The pyrin domain of human NACHT, LRR and PYD domains-containing protein 2 posed a problem of mixed chemistry. Its largely helical site set aromatic and aliphatic side chains among acidic and basic ones, so an antibody Fv had to cover nonpolar surface while accommodating the charges around it. Nothing was measured in the laboratory: all structures and outcomes were computed predictions.

Target sequence: MVSSAQMGFNLQALLEQLSQDELSKFKYLITTFSLAHELQKIPHKEVDKADGKQLVEILTTHCDSYWVEMASLQVFEKMHRMDLSERAKDEVRE

Starting Fv, numbered sequentially along each chain: VH: QITLKESGPTLVKPTQTLTLTCTVSGFSLTRYVVHWIRQPPGKALEWLGVIVYSGNAYYNAAFMSRLTITKDNSKNQVVLTMNNMDPVDTATYYCARDIPLNPGLDYWGQGTLVTVSS VL: DIQMTQSPSSLSASVGDRVTITCKASQDIDKLFAWYQQKPGKAPKLLIYDISKRATGVPDRFSGSGYGTDFTFTISSLQPEDIATYFCQQQLSFPFTFGQGTKLEIK

Modelled complex:
Amino acid sequence: MVSSAQMGFNLQALLEQLSQDELSKFKYLITTFSLAHELQKIPHKEVDKADGKQLVEILTTHCDSYWVEMASLQVFEKMHRMDLSERAKDEVRE
Amino acid sequence: QITLKESGPTLVKPTQTLTLTCTVSGFSLTRYVVHWIRQPPGKALEWLGVIVYSGNAYYNAAFMSRLTITKDNSKNQVVLTMNNMDPVDTATYYCARDIPLNPGLDYWGQGTLVTVSS
Amino acid sequence: DIQMTQSPSSLSASVGDRVTITCKASQDIDKLFAWYQQKPGKAPKLLIYDISKRATGVPDRFSGSGYGTDFTFTISSLQPEDIATYFCQQQLSFPFTFGQGTKLEIK
Repeated sequence: MVSSAQMGFNLQALLEQLSQDELSKFKYLITTFSLAHELQKIPHKEVDKADGKQLVEILTTHCDSYWVEMASLQVFEKMHRMDLSERAKDEVRE
Repeated sequence: QITLKESGPTLVKPTQTLTLTCTVSGFSLTRYVVHWIRQPPGKALEWLGVIVYSGNAYYNAAFMSRLTITKDNSKNQVVLTMNNMDPVDTATYYCARDIPLNPGLDYWGQGTLVTVSS
Repeated sequence: DIQMTQSPSSLSASVGDRVTITCKASQDIDKLFAWYQQKPGKAPKLLIYDISKRATGVPDRFSGSGYGTDFTFTISSLQPEDIATYFCQQQLSFPFTFGQGTKLEIK
């Protein structure tokens, strides 16, 4: 079980910036091409209907929050949403 | 001032277990991750592993069977343990801090040379 | 494992020269990439991260660029203190591999 360790940035808030099409793309990419193998094992059915809050909970249940953060930044950049990845990095620096 | 310093034995006999301690200052192990890297004399850097916020460690598969990384956040210490040392493991061992959520090891310890010989 | 192949393995240049070192990754590594300088007897020092961002205190003569799998590190005007070995590193996938290094000497 992944601990309740806090994330360094508010991933839920960033996911809420995505359109429904973008959120679906995020779900596909993070469960298929993420650097964390634990995320690749998540059944697509589990994330299919998740909103941003539910998605963060699912990801952090399967994987250490640090790698969820790193994989999320990777996926935002693959989606051409560098604005979200840079915001996340700025939040951690504060 | 951010610092990391490796400490432990500099001479180890083959088959013995190496234990190195990385003592950090100026940052919290609850918010930064620490990597271990080694460099055999005259050779390239080899990444050994990383320990993340939670204390979970992740390893280079080539060393996974004999390598353990642990930490104690309250003591500002990260500990590398490597079993069954061999002369080919002679190298300078470094601990290094990761930039938060960016690729790059922004602060390194000075390194400690560990020689494995009879 | 993602292989990081540097070119050249060694290089001699004169003070004031423009120096270019390349690093090729065996697969697309996004922006999870860094360049380090290592002087003899010293620990490596981070120069460039996220392909092109200079670390704190790194002079403007050092720069990085790249697309896909091909990354370039440039010293615009070589200085005597730049004698070192330079390494690239990817942090996309375990193990976080380094290039074999490029040894830079002054003529």

At the start, target Tyr66 and Trp67 lay against heavy-chain Val33, Val50, Val52, Tyr53 and Tyr58 and light-chain Phe94 and Phe96. Heavy-chain Ser54 and Asn56 hydrogen-bonded to target Asp64, while light-chain Asp50 and Lys53 formed salt bridges with target Lys89 and Glu86, respectively. Each mutant was built on and compared with the working design, the best variant up to that point.

The first mutant carried leucine in place of heavy-chain Val52, a CDR-H2 residue touching target Tyr66 and Trp67. It was classified as strongly affinity-reducing in the prediction and set aside. No reliable pose emerged, so contacts could not explain why leucine fared badly in this background.

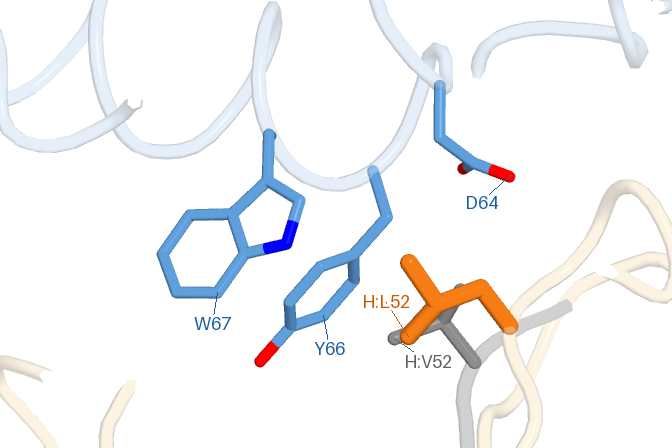
Leucine in place of heavy-chain Val52 near target Asp64, Tyr66 and Trp67, with the old side chain gray, the new one orange and target residues blue. These views use one predicted model apiece and draw its polar contacts as dashes; the text follows the consensus of the predictions, so the two can differ.

Arginine in place of heavy-chain Tyr58, which rested on target Trp67, was paired with threonine in place of heavy-chain Leu101, which reached from CDR-H3 to target Phe9, Glu69, Met70, Leu73 and Val92. Once both were made, the predicted interaction was about as strong as before, and neither was kept. Arginine still lay on Trp67 and added a salt bridge to target Glu38, while threonine touched target Phe9, Lys89 and Val92. Gains and losses may have cancelled.

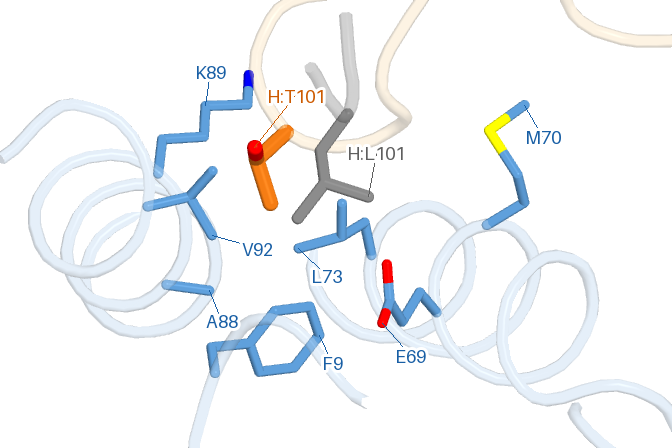
Threonine in place of heavy-chain Leu101, with target Phe9, Leu73, Lys89 and Val92.

The next mutant combined leucine in place of heavy-chain Val52, arginine in place of heavy-chain Tyr53 and arginine in place of heavy-chain Pro103. The valine had touched target Tyr66 and Trp67, the tyrosine Tyr66, and the proline nothing consistently. This set yielded a tighter predicted binder, which became the working design. Heavy-chain Arg53 formed a salt bridge with target Glu69 and hydrogen bonds to target Ser65 and the Gln6 backbone. Heavy-chain Leu52 met target Tyr66, and heavy-chain Arg103 lay along target Lys89 and Arg93. The new charge pair plausibly helped, although no mutation was isolated here.

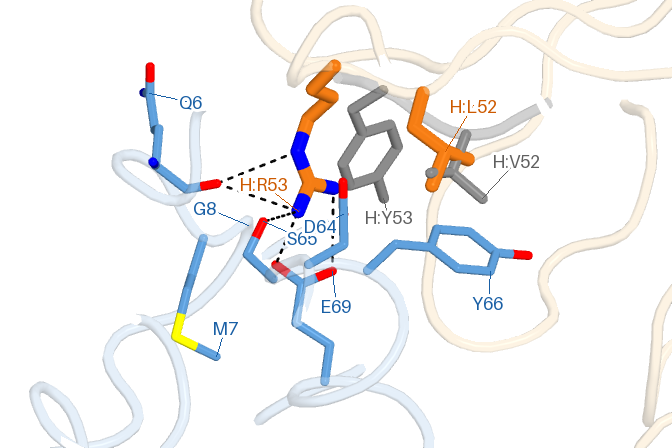
Arginine in place of heavy-chain Tyr53 and leucine in place of heavy-chain Val52, with target Gln6, Ser65, Tyr66 and Glu69.

Phenylalanine in place of heavy-chain Pro100, glutamine in place of heavy-chain Arg103 and asparagine in place of light-chain Asp30 were examined together. On the target, the proline had touched Tyr66, the arginine Lys89 and Arg93, and the aspartate only the edge of Gln74. Modelled binding was essentially unaffected, and the working design stood. Phenylalanine met target Val92, glutamine stayed on Lys89 and asparagine hydrogen-bonded to Gln74, perhaps offsetting hydrogen bonds lost by heavy-chain Arg53.

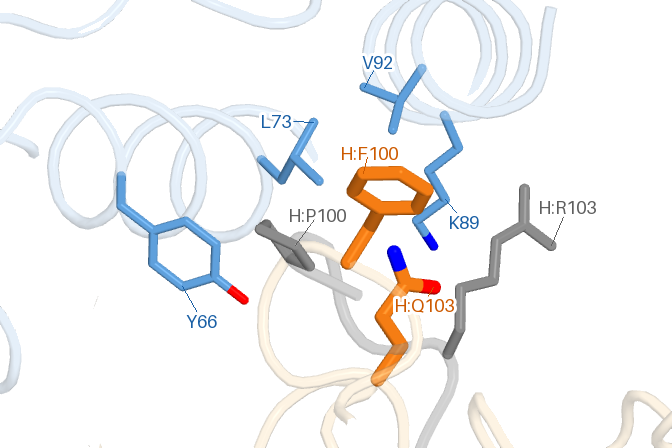
Glutamine in place of heavy-chain Arg103 and phenylalanine in place of heavy-chain Pro100 near target Tyr66, Lys89 and Val92, with the old binder laid onto the new pose.

Leucine in place of heavy-chain Ile99, which touched target Val92, accompanied tyrosine in place of light-chain Leu92, a CDR-L3 residue against target Leu35. The predicted outcome was a slight gain, and both were carried forward. The new leucine made no lasting contact, whereas tyrosine kept Leu35 and hydrogen-bonded to target Gln74. That bond may have contributed, but the two effects were not separated.

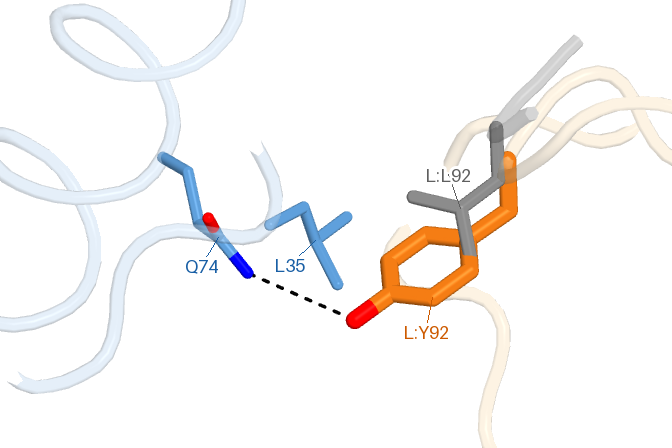
Tyrosine in place of light-chain Leu92, with target Leu35 and Gln74.

Another mutant had leucine in place of both heavy-chain Ser54, which hydrogen-bonded to target Asp64, and heavy-chain Tyr58, which lay against and hydrogen-bonded to target Trp67. Its computed classification was strongly affinity-reducing, and it was dropped. The complex could not be modelled with confidence. Leucine's side chain can make neither hydrogen bond, which offered a possible reason.

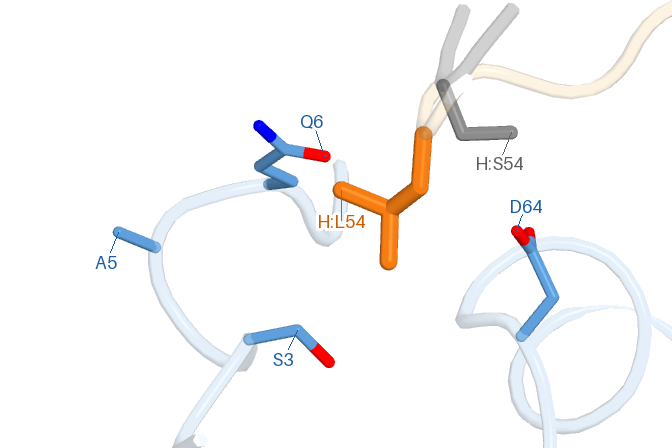
Leucine in place of heavy-chain Ser54, with target Ser3, Ala5, Gln6 and Asp64.

Histidine in place of heavy-chain Ser54 changed only that partner of target Asp64. Once it was made, the predicted interaction was undermined, so serine stayed. Histidine still bonded to Asp64 and also reached target Ser3, Ser4 and Ala5, but heavy-chain Asn56 lost its own bond to the aspartate. The larger ring probably disturbed a compact polar arrangement that the added contacts could not replace.

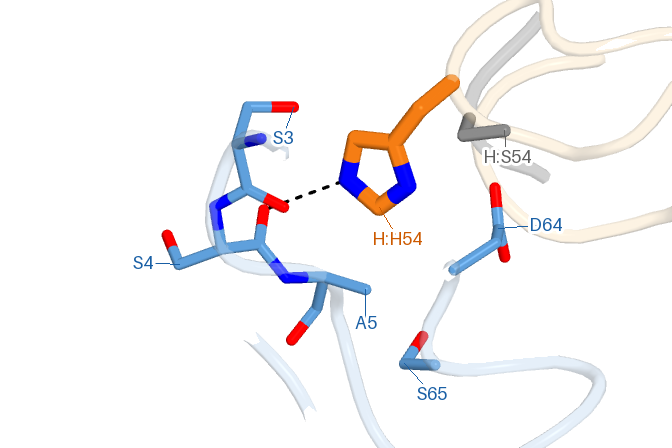
Histidine in place of heavy-chain Ser54, with target Ser3, Ser4, Ala5 and Asp64.

A heavy-chain mutant then combined tyrosine in place of Arg53, phenylalanine in place of Pro100 and glutamine in place of Arg103. Their respective target partners had been Ser65 with Glu69, Val92, and Lys89. The combination yielded a looser predicted binder and was not retained. The pose shifted, and tyrosine offered Glu69 a hydrogen bond but no countercharge. Because the other two mutations had appeared in a neutral mutant, the lost salt bridge was the likeliest cause.

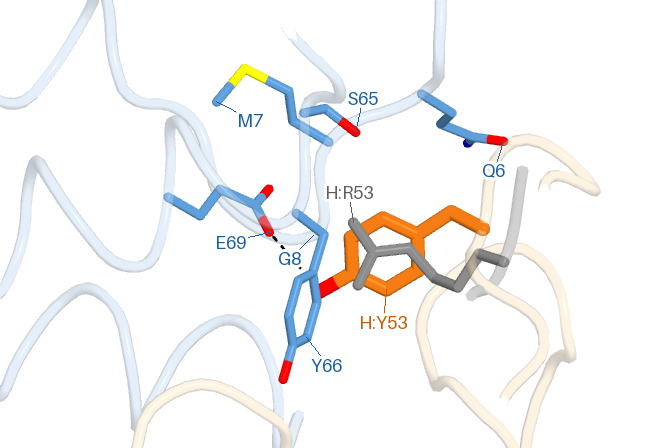
Tyrosine in place of heavy-chain Arg53, with target Gln6, Ser65, Tyr66 and Glu69.

Tryptophan in place of heavy-chain Leu52, which touched target Tyr66, was examined with isoleucine in place of heavy-chain Tyr58, the partner of target Trp67. Predicted binding was greatly diminished, and the pair was discarded. No dependable pose was available to show why. Crowding by the indole and loss of the tyrosine's contacts were both possible.

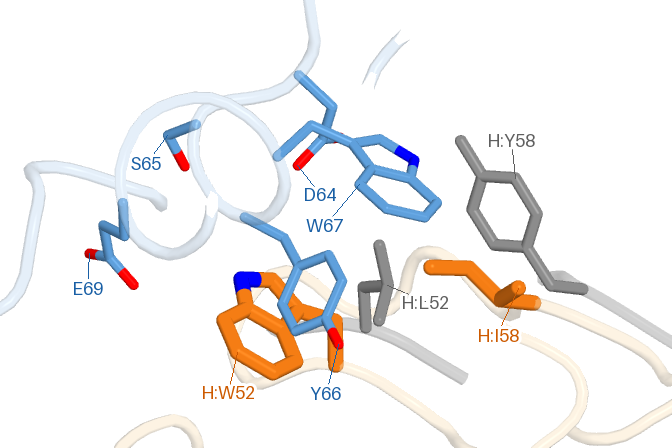
Tryptophan in place of heavy-chain Leu52 and isoleucine in place of heavy-chain Tyr58, with target Asp64, Tyr66 and Trp67.

Methionine in place of heavy-chain Tyr58 altered that neighbour of target Trp67 alone. Relative to the working design, the computed outcome was a loss, and tyrosine remained. Methionine held no stable contact with the target. Since arginine had kept the Trp67 contact in a neutral mutant, the position seemed to suit a flat group with polar atoms better than a flexible thioether.

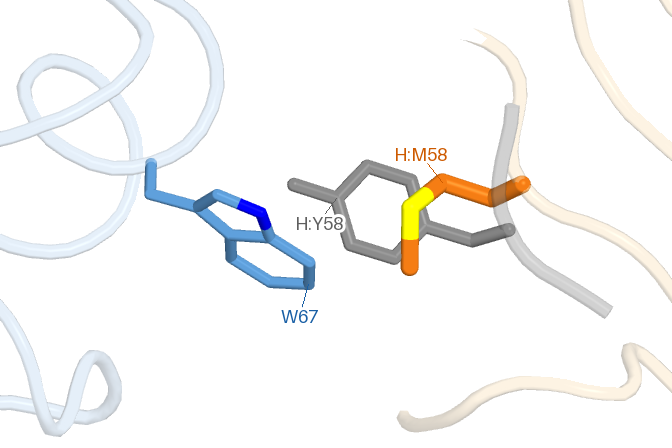
Methionine in place of heavy-chain Tyr58, with target Trp67.

Glycine in place of light-chain Gln91 removed a CDR-L3 side chain that had no persistent target contact. The prediction classified this mutant as affinity-enhancing, and it became the working design. Glycine made no contact either, but heavy-chain Asn102 now lay against target Lys89, heavy-chain Arg103 against target Met70, and light-chain Tyr49 against target Arg93. The effect was presumably indirect, with extra room or backbone freedom letting CDR-H3 settle differently.

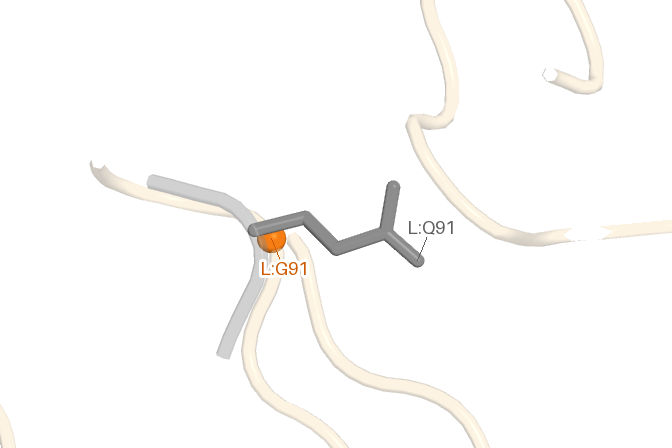
Glycine in place of light-chain Gln91, with no target residue close enough to be drawn.

Histidine in place of heavy-chain Arg53 replaced the side chain bonded to target Ser65 and Glu69. With this mutation made, the modelled interaction was severely undermined, and arginine was kept. Histidine rested on target Ala5 and Tyr66 instead, and heavy-chain Leu101 left target Phe9, Ala88 and Val92. Shorter and mostly uncharged, histidine probably could not supply the pairing with Glu69, much as tyrosine had not.

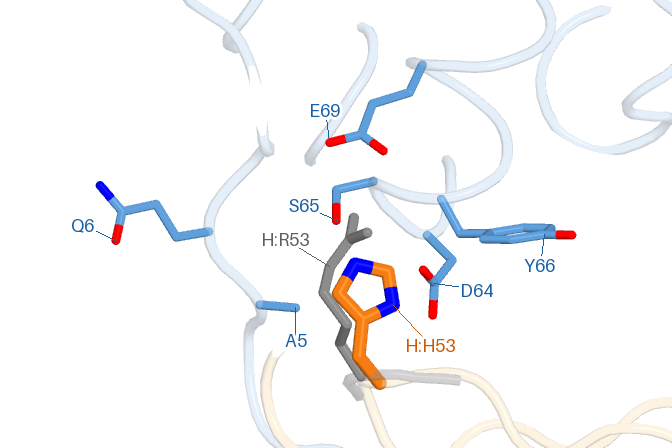
Histidine in place of heavy-chain Arg53, with target Ala5, Ser65, Tyr66 and Glu69.

Glutamine in place of heavy-chain Arg103, by then resting on target Met70, was applied alone. It yielded a binder predicted to be about equivalent, and was not adopted. Glutamine touched target Lys89 and hydrogen-bonded to target Arg93, while heavy-chain Leu101 took up Met70. A positive charge therefore appeared dispensable here.

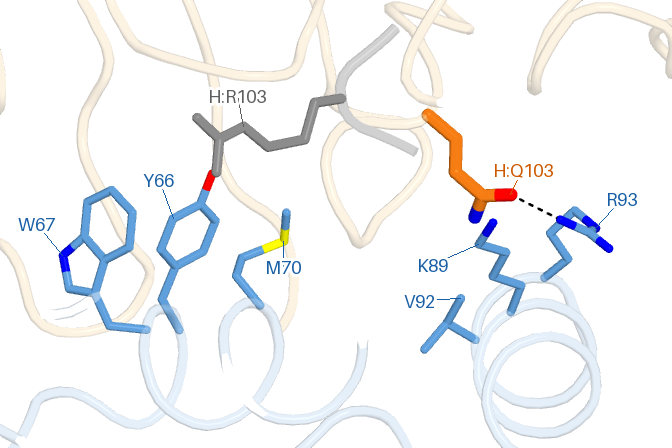
Glutamine in place of heavy-chain Arg103, with target Met70, Lys89 and Arg93.

Leucine in place of light-chain Tyr92, which touched target Leu35, was examined next. Expected binding was little affected, and tyrosine stayed. Leucine covered the same target residue, suggesting that either side chain supplied enough nonpolar surface in this background.

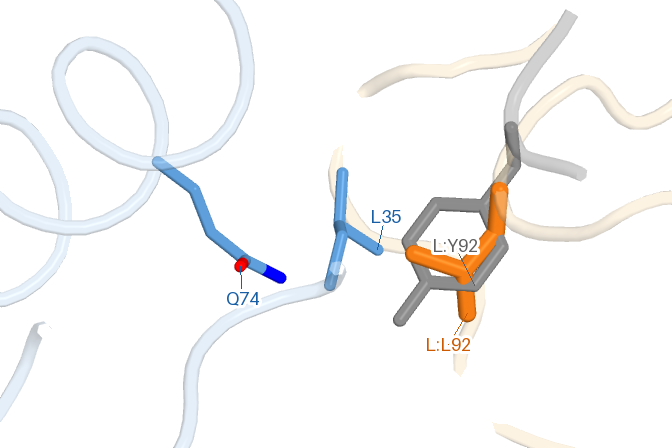
Leucine in place of light-chain Tyr92, with target Leu35 and Gln74.

Phenylalanine in place of heavy-chain Pro100, a neighbour of target Val92, was also tried singly. The predicted outcome was a wash, leaving the working design unchanged. In a shifted pose, the ring covered target Phe9, Leu73, Lys89 and Val92, while heavy-chain Leu101 lost target Phe9 and Ala88. One hydrophobic residue apparently took over part of the other's role.

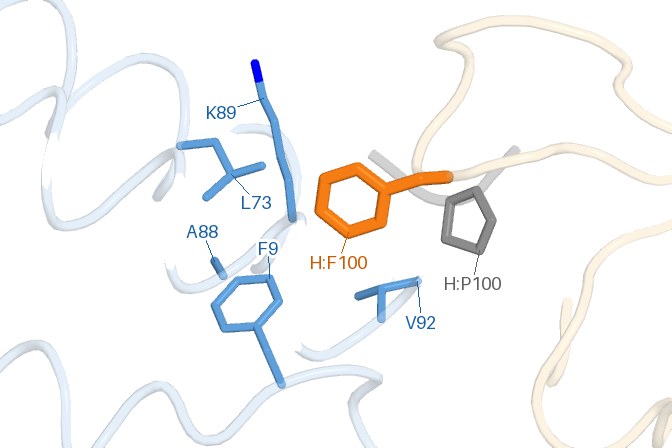
Phenylalanine in place of heavy-chain Pro100, with target Phe9, Leu73, Lys89 and Val92.

Valine in place of heavy-chain Leu52 restored the starting residue beside target Tyr66. The computed classification was affinity-reducing, so leucine was retained. Valine still touched Tyr66, but heavy-chain Pro100 lost target Val92 and heavy-chain Leu101 lost target Phe9 and Glu69. Because leucine alone had been strongly unfavorable at the start, the preferred size seemed to depend on context, possibly on the adjacent heavy-chain Arg53.

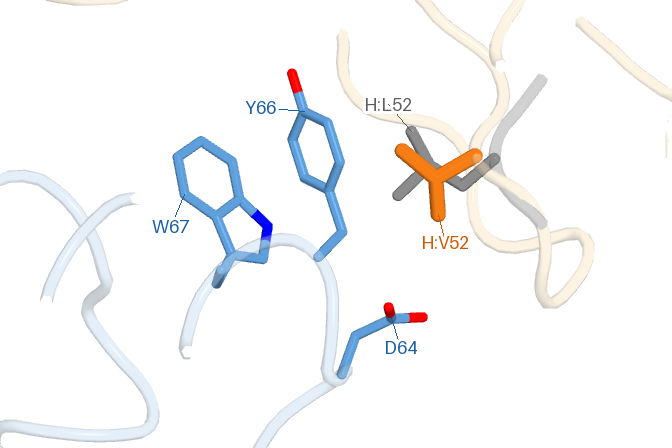
Valine in place of heavy-chain Leu52, with target Asp64, Tyr66 and Trp67.

Leucine in place of light-chain Lys31 changed a CDR-L1 residue that only grazed target Glu77 and Met82. Once it was made, the predicted interaction weakened, and lysine was kept. Leucine lay against Glu77, and heavy-chain Leu101 lost target Ala88, Lys89 and Val92. Lysine may have attracted the glutamate at a distance, which a hydrocarbon side chain could not do.

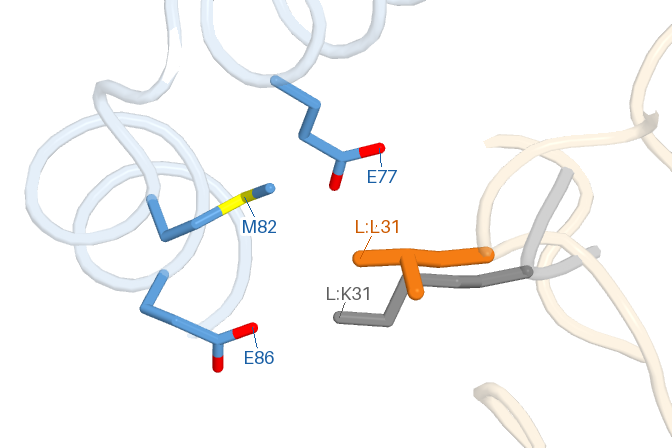
Leucine in place of light-chain Lys31, with target Glu77, Met82 and Glu86.

The best design overall differed from the start by heavy-chain Leu52, Arg53, Leu99 and Arg103 and light-chain Gly91 and Tyr92. It ranked far above the start in predicted binding, with moderate confidence in its modelled interface.

Final sequence: VH: QITLKESGPTLVKPTQTLTLTCTVSGFSLTRYVVHWIRQPPGKALEWLGVILRSGNAYYNAAFMSRLTITKDNSKNQVVLTMNNMDPVDTATYYCARDLPLNRGLDYWGQGTLVTVSS VL: DIQMTQSPSSLSASVGDRVTITCKASQDIDKLFAWYQQKPGKAPKLLIYDISKRATGVPDRFSGSGYGTDFTFTISSLQPEDIATYFCQQGYSFPFTFGQGTKLEIK

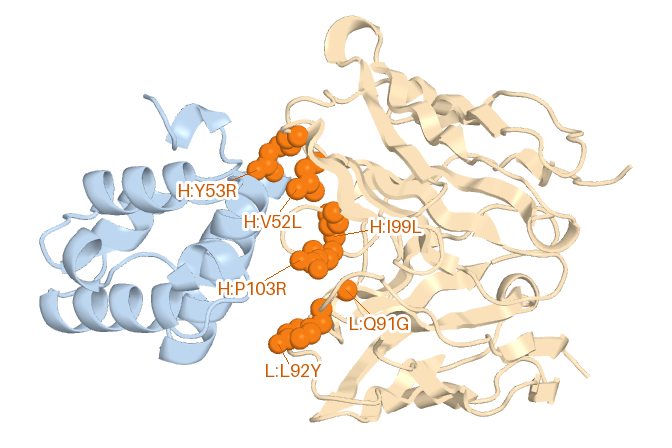
The whole final complex, with the target pale blue, the binder pale orange and side chains that differ from the start as orange spheres.

Taken together, the predictions favored an interface anchored by CDR-H2. In the heavy chain, this meant arginine at position 53 for target Glu69 and Ser65, small polar residues at 54 and 56 for target Asp64, and tyrosine, or possibly arginine, at 58 for target Trp67. Heavy-chain position 52 suited an aliphatic residue against target Tyr66, with leucine preferred only alongside other mutations. CDR-H3 covered the patch around target Phe9, Leu73 and Val92, chiefly through heavy-chain Leu101, and tolerated some variation at positions 100, 101 and 103. In the light chain, the predictions favored glycine at 91 and lysine at 31, and accepted leucine or tyrosine at 92. They argued against losing the charge at heavy-chain 53, adding bulk at heavy-chain 54, and placing aliphatic side chains at heavy-chain 58 or light-chain 31.